# Design review of a minibinder against an ABM domain-containing protein

The starting design was an 87-residue minibinder that sat against a mostly helical patch of an ABM domain-containing protein from Alphaproteobacteria. All structures and outcomes here were computed, so statements about binding describe the quality of a predicted interface, untested by experiment.

Target sequence: MICRYAFFVGTVREGMDEAMRDYVMETMLPLWRRFDGAEQVRVLFGVEQDPDGDPIPLVLAISYQDEAAMNKALESPARYEAKELLPGFFERFLDGHLLHYVMEINSFEPDRS

Starting design: SAADIKLTPEQEKKAKKLSKKMYKRLLKEGKINPKISEKIFKQYFMAFLRQFIAKYPELADEVLENPEVQEEFYEMLIEYLKKFDLN

Co-folded model of the target and the binder:
């Protein structure tokens, strides 16, 4: 399994934290959930970070069975609908930019002893 | 900030005309993914135009009217589109 991470790197505009989270959950998430072939969609909001790190208030993590499934999802109509919303998102909520990483998932149960 | 940039009705009309012209040019030159509609492109164009004007306020009318400034803007726009995977 693989995950495509979209890191929303930057500073949330003054007073906009709650509005940004509401917009993400109410407007953007329904589109991301419609990506064809997605195995799991996770929306991650920043809670705490190292003081020297770049600020990352939001991460979108969508997992896929393999690269072929991911490439098919990236061609789905919902992906282009989501792209239409990105300029407005940055204008209203985030002084920043977007970075993508595709990573292999290896998942394990914790030791509960 | 770019979010605070307000275009006059005259500037808005010129910006929309320039957006359509540059979209057609980007398609012809293979610089934009043809699955990106003119409607989607216009959102990115207007956002980038406001960023340009915020950074270079003295060029606000020039970017809409002067072909030499428009050529520089066009080259910067190509790089902006790559950043959002629109190429």

The binder's second helix formed the middle of the interface. Its I40 lay against target Y80 and E84, its Y44 against target K83 and P87, and its A47 against P87. Binder K39 and R50 flanked these with salt bridges to target E84 and E91. In the preceding loop, binder K35 paired with target E75 and joined I36 against Y80. In the binder's tail, F84 met target F90 and D85 paired with target R4.

## Y44A and R50H

Combining Y44A with R50H made predicted affinity much lower than the starting design's. Alanine removed the ring that covered target K83 and P87, along with a hydrogen bond to the K83 backbone. Histidine, short and mostly neutral, was probably a poor partner for target E91. The binder could not be placed reliably.

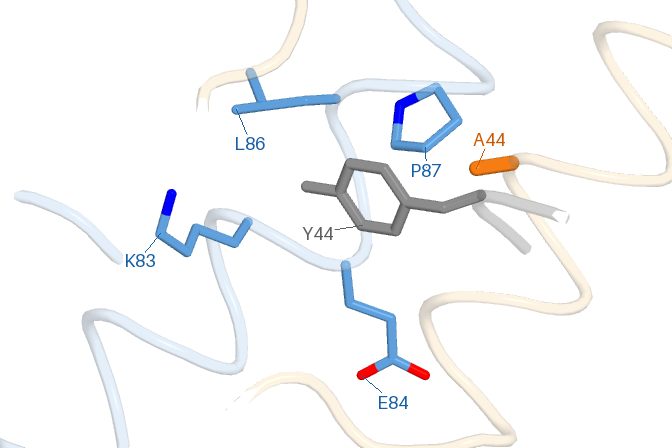
Binder Y44A near target K83, E84, L86 and P87, with the old side chain gray, the new one orange and target residues blue. Dashes in these pictures mark polar contacts in a single prediction; the text goes by what most predictions agree on, which may be fewer bonds.

## A3E and L26M

With A3E and L26M, predicted affinity was lower. Binder A3, near the N-terminus, had grazed target E91, so glutamate may have introduced repulsion. Binder L26, in the first helix, had no consistent target contact, and the uncertain binding mode left methionine's role unexplained.

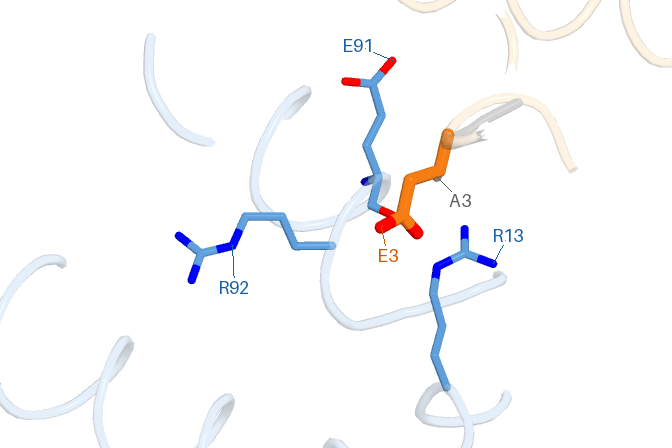
Binder A3E beside target R13, E91 and R92.

## Y44M and R50N

The design carrying Y44M and R50N had far lower predicted affinity. Methionine kept hydrophobic bulk but lacked tyrosine's ring and hydroxyl, while neutral asparagine could not form a salt bridge with target E91. Either loss could have mattered, and no dependable complex emerged.

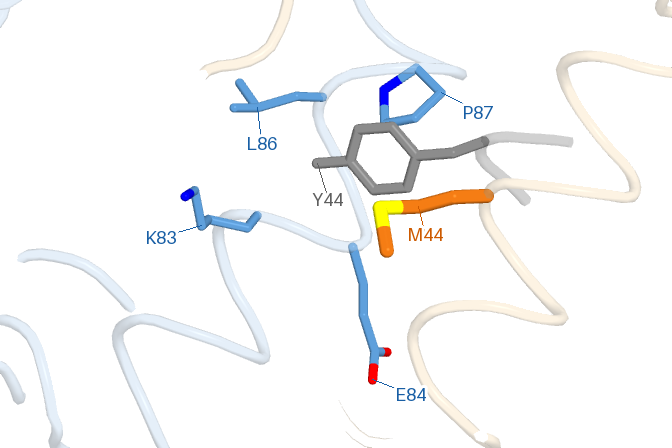
Binder Y44M with target K83, E84, L86 and P87.

## K39N and I40Y

Predicted affinity fell sharply with K39N and I40Y. Asparagine removed the charge that had complemented target E84, and tyrosine may have been too large for isoleucine's place against target Y80 and E84. The model was too uncertain to confirm crowding.

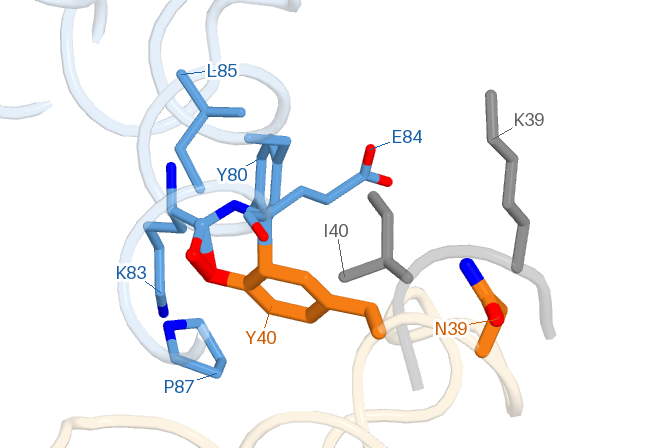
Binder K39N and I40Y among target Y80, K83, E84, L85 and P87.

## Q43L and R50Y

Q43L together with R50Y lowered predicted affinity. Binder Q43, on the second helix, had only brushed target E84 and P87, whereas R50 had paired with E91. Losing that charge was a plausible cost, although the new contacts could not be established.

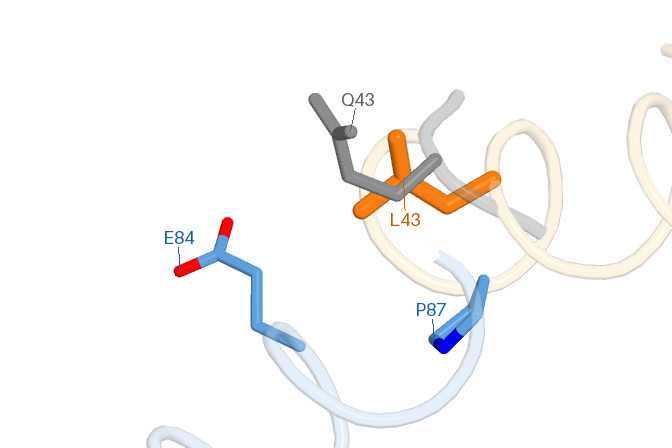
Binder Q43L next to target E84 and P87.

## Y44A and R50K

Pairing Y44A with R50K gave much lower predicted affinity, and the binder's position became uncertain. Lysine preserved a positive charge for target E91, which cast suspicion on the missing tyrosine, though lysine's shorter reach could also have contributed.

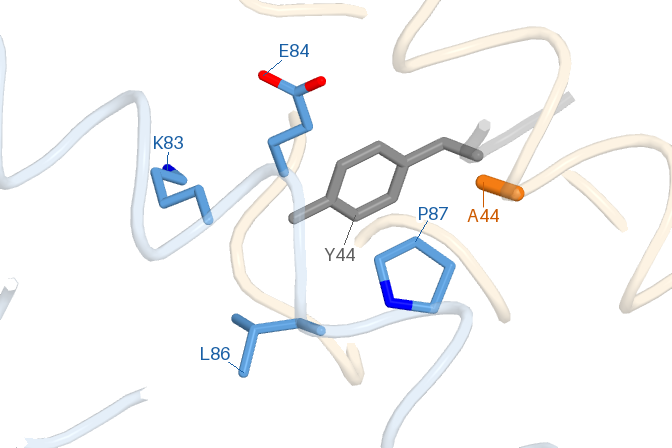
Binder Y44A and nearby target K83, E84, L86 and P87.

## A3L and R50L

A3L and R50L brought a large drop in predicted affinity. Both original residues had been near target E91, and leucine offered its carboxylate neither charge nor hydrogen bonds. That mismatch was a likely cause, but there was no trustworthy placement to inspect.

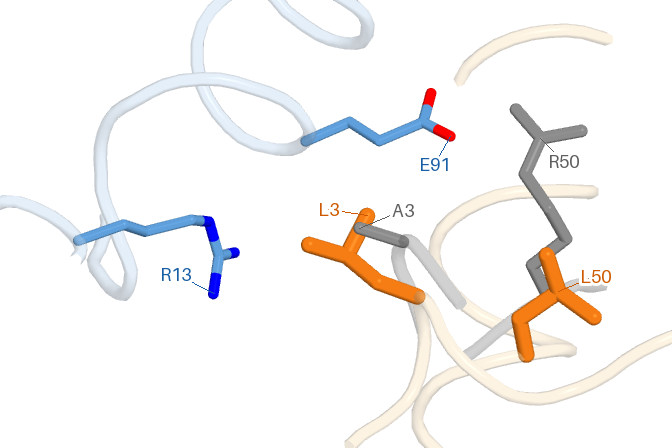
Binder A3L and R50L with target R13 and E91.

## M22F and Q43E

M22F with Q43E gave higher predicted affinity, and this design replaced the starting one as the current lead. The contacts did not explain the gain. Binder position 22, in the first helix, made no persistent target contact before or after, and E43 put a negative charge close to target E84. Phenylalanine may have improved the binder's internal packing.

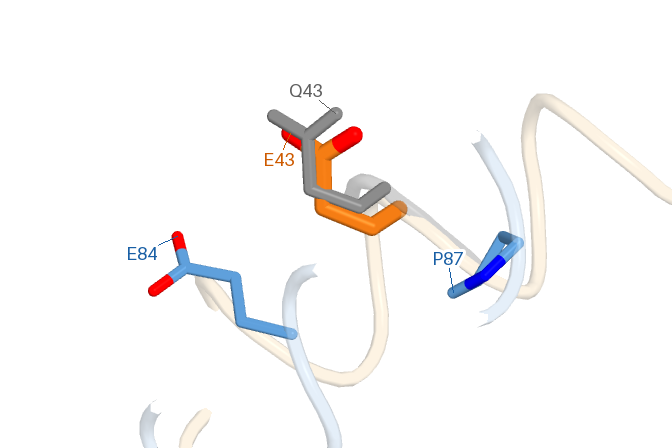
Binder Q43E beside target E84 and P87.

## N33P and E43A

Adding N33P and E43A raised predicted affinity above the current lead's, and both were carried forward with F22. Alanine rested against target E84, presumably relieving the repulsion. Proline gave up binder N33's faint contact with target Y80 but may have stiffened the loop.

Elsewhere, binder I36 reached target K83. The binder's own K83, in its fourth helix, met target H97 and formed a backbone-to-backbone hydrogen bond with the strand residue L98. Binder F84 lost its backbone hydrogen bond to target K83, and binder L86 its packing there. Neither mutation could be credited alone.

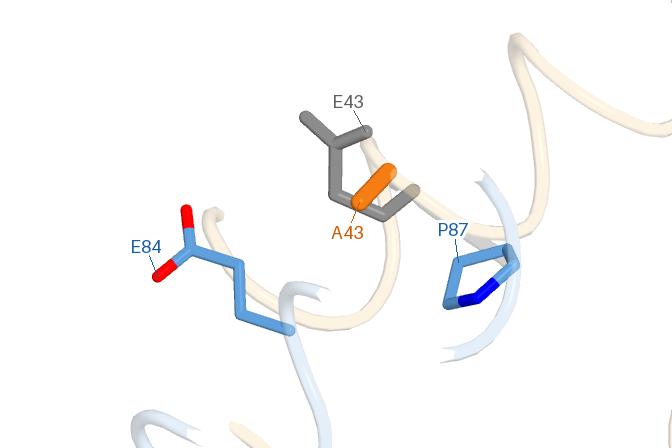
Binder E43A beside target E84 and P87.

## K39L and D85G

Against this new lead, K39L and D85G left predicted affinity much lower. Leucine still touched target E84 but lost the salt bridge. Binder D85 had paired with target R4, lain against H100 and made a backbone hydrogen bond to target K83, which glycine only skimmed. The bond to target L98 also disappeared, as did binder F84's contact with P87 and binder A3's with E91. Lost charge pairing and a looser tail were plausible causes.

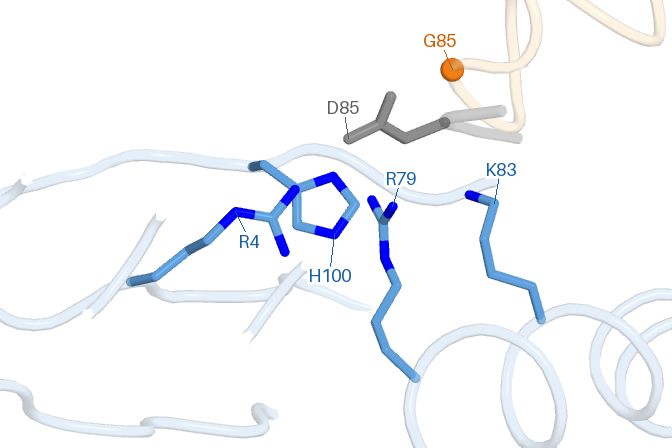
Binder D85G with target R4, R79, K83 and H100.

## Y44D and N87W

Predicted affinity was far lower with Y44D and N87W. The binder adopted a different pose, in which D44 hydrogen-bonded to target Y23 and paired with target R92 in place of tyrosine's contacts. At the binder's C-terminus, N87's backbone hydrogen bond to target R79 was lost, and tryptophan found no lasting partner. The new polar contacts apparently did not compensate.

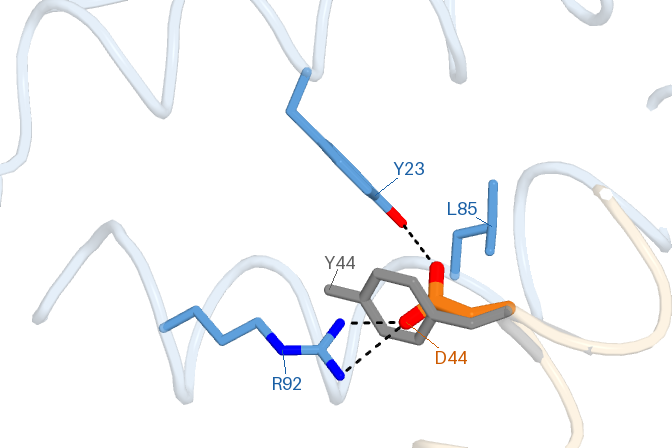
Binder Y44D near target Y23, L85 and R92, with the earlier binder superimposed on the variant.

## K35R and Y44Q

K35R plus Y44Q lowered predicted affinity greatly and left the binding mode unresolved. Arginine retained the charge that binder K35 had offered target E75, so losing the aromatic ring over target K83 and P87 seemed the likelier cause.

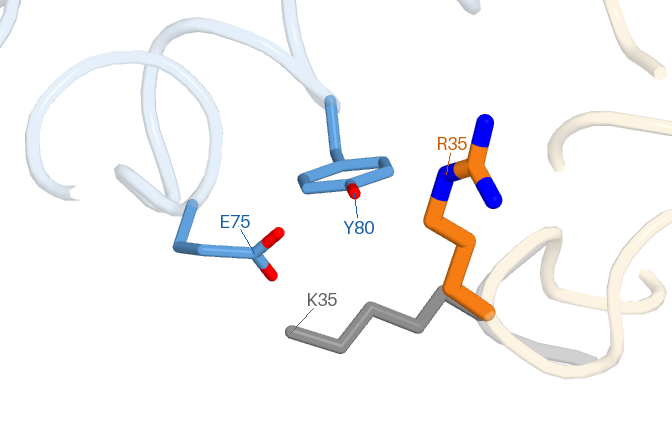
Binder K35R near target E75 and Y80, overlaid on the earlier design's pose.

## Y44E and D85M

Much lower predicted affinity followed Y44E and D85M. Glutamate put a charge where tyrosine had covered nonpolar target P87, and methionine removed the charge facing target R4. Both looked chemically unfavorable, though no reliable structure showed their effects.

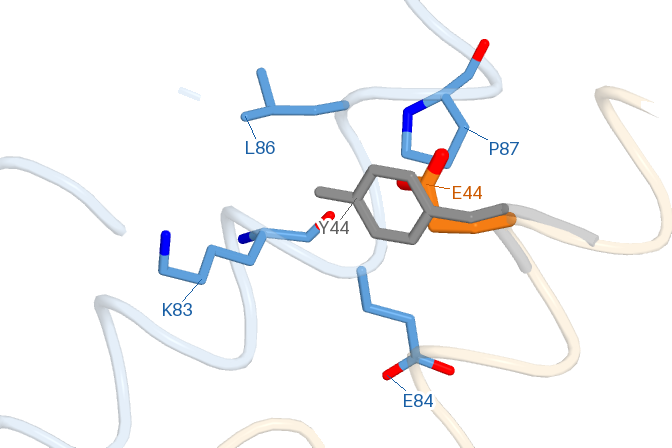
Binder Y44E near target K83, E84, L86 and P87, overlaid on the earlier design's pose.

## D85E and L86R

The tail mutations D85E and L86R reduced predicted affinity steeply, with no clear docking arrangement. Glutamate kept the charge, but its extra length may have fitted poorly by target R4 and H100. Arginine replaced a leucine that had lightly touched target K83 and may have been repelled by this basic patch.

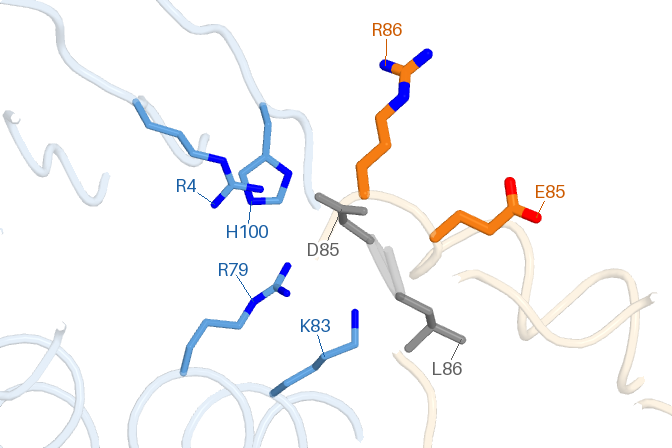
Binder D85E and L86R with target R4, R79, K83 and H100.

## A43I and F84V

For A43I with F84V, predicted affinity was much lower. Isoleucine reached target P87 as well as E84, but valine kept only F90 from phenylalanine's contacts with target L86, P87 and F90. Although binder D85 gained contact with target L98, binder K35, K39 and A47 lost their packing against target Y80, E84 and P87, respectively. Extra bulk on the helix, a smaller anchor in the tail, or both may have disturbed the fit.

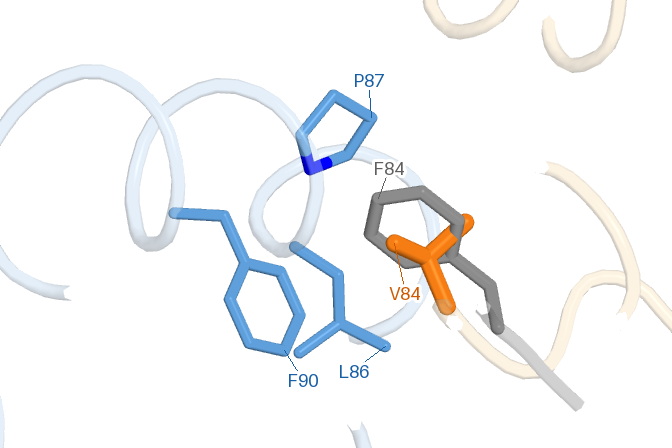
Binder F84V against target L86, P87 and F90.

## K35L and L86E

Introducing K35L and L86E made predicted affinity far lower. Leucine could not keep the salt bridge to target E75. Glutamate might have suited nearby target K83, but no net benefit appeared, and the binder's placement was doubtful.

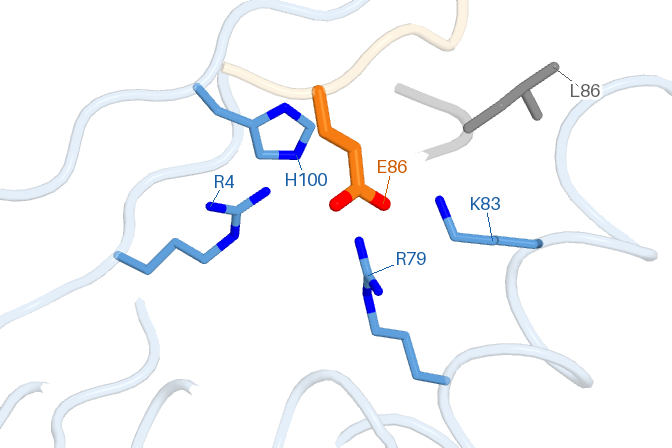
Binder L86E near target R4, R79, K83 and H100, overlaid on the earlier design's pose.

## Y44M and A47R

Y44M and A47R put predicted affinity far below the current lead's. Both original side chains had rested on target P87. Methionine lacked the ring and hydroxyl, and arginine may have crowded alanine's space, though the prediction settled on no convincing complex.

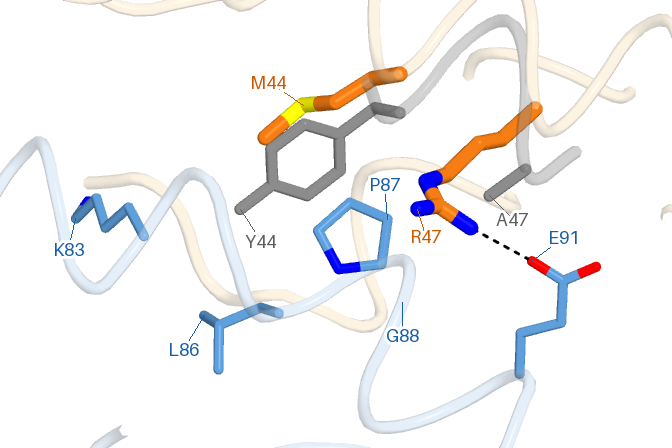
Binder Y44M and A47R with target K83, L86, P87, G88 and E91.

## M22F, N33P and Q43A in the complex

The best design overall came from the N33P and E43A step and differed from the start by M22F, N33P and Q43A. Its predicted affinity was much higher than the starting design's, and its interface was modelled with confidence.

Final design: SAADIKLTPEQEKKAKKLSKKFYKRLLKEGKIPPKISEKIFKAYFMAFLRQFIAKYPELADEVLENPEVQEEFYEMLIEYLKKFDLN

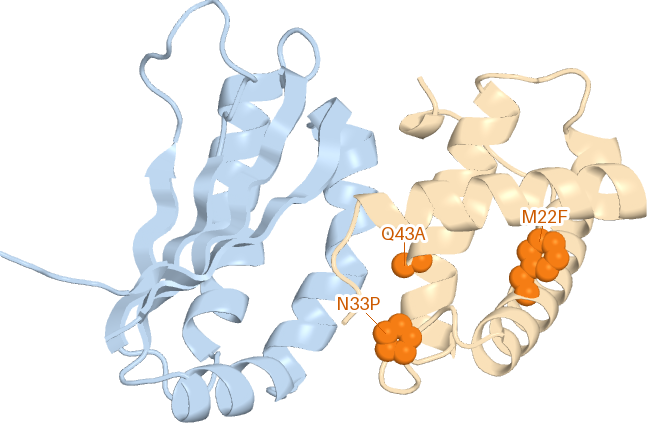
The whole final complex, with the target pale blue, the binder pale orange and the side chains changed by M22F, N33P and Q43A as orange spheres.

## What the predictions favored

The predictions favored close nonpolar packing along the target's helical surface: binder I36 and I40 against target Y80, small alanines at binder 43 and 47 against E84 and P87, and binder F84 spanning target L86, P87 and F90. Tyrosine at binder 44 supplied both packing and a hydrogen bond to the target backbone. Every design replacing it had much lower predicted affinity, although each carried another mutation.

Around this core, the favored charges were complementary: binder K35, K39 and R50 opposite target E75, E84 and E91, and binder D85 opposite target R4. Backbone hydrogen bonds tied the binder's C-terminal end to target L98, K83 and R79. Binder F22 and P33 accompanied the gains without steadily touching the target.

Because mutations came in pairs, these individual preferences remained inferences. Taken together, the predictions argued against removing the aromatic rings at binder 44 and 84, neutralizing the salt bridges, adding bulk at binder 40, 43 or 47, or disturbing the tail around D85.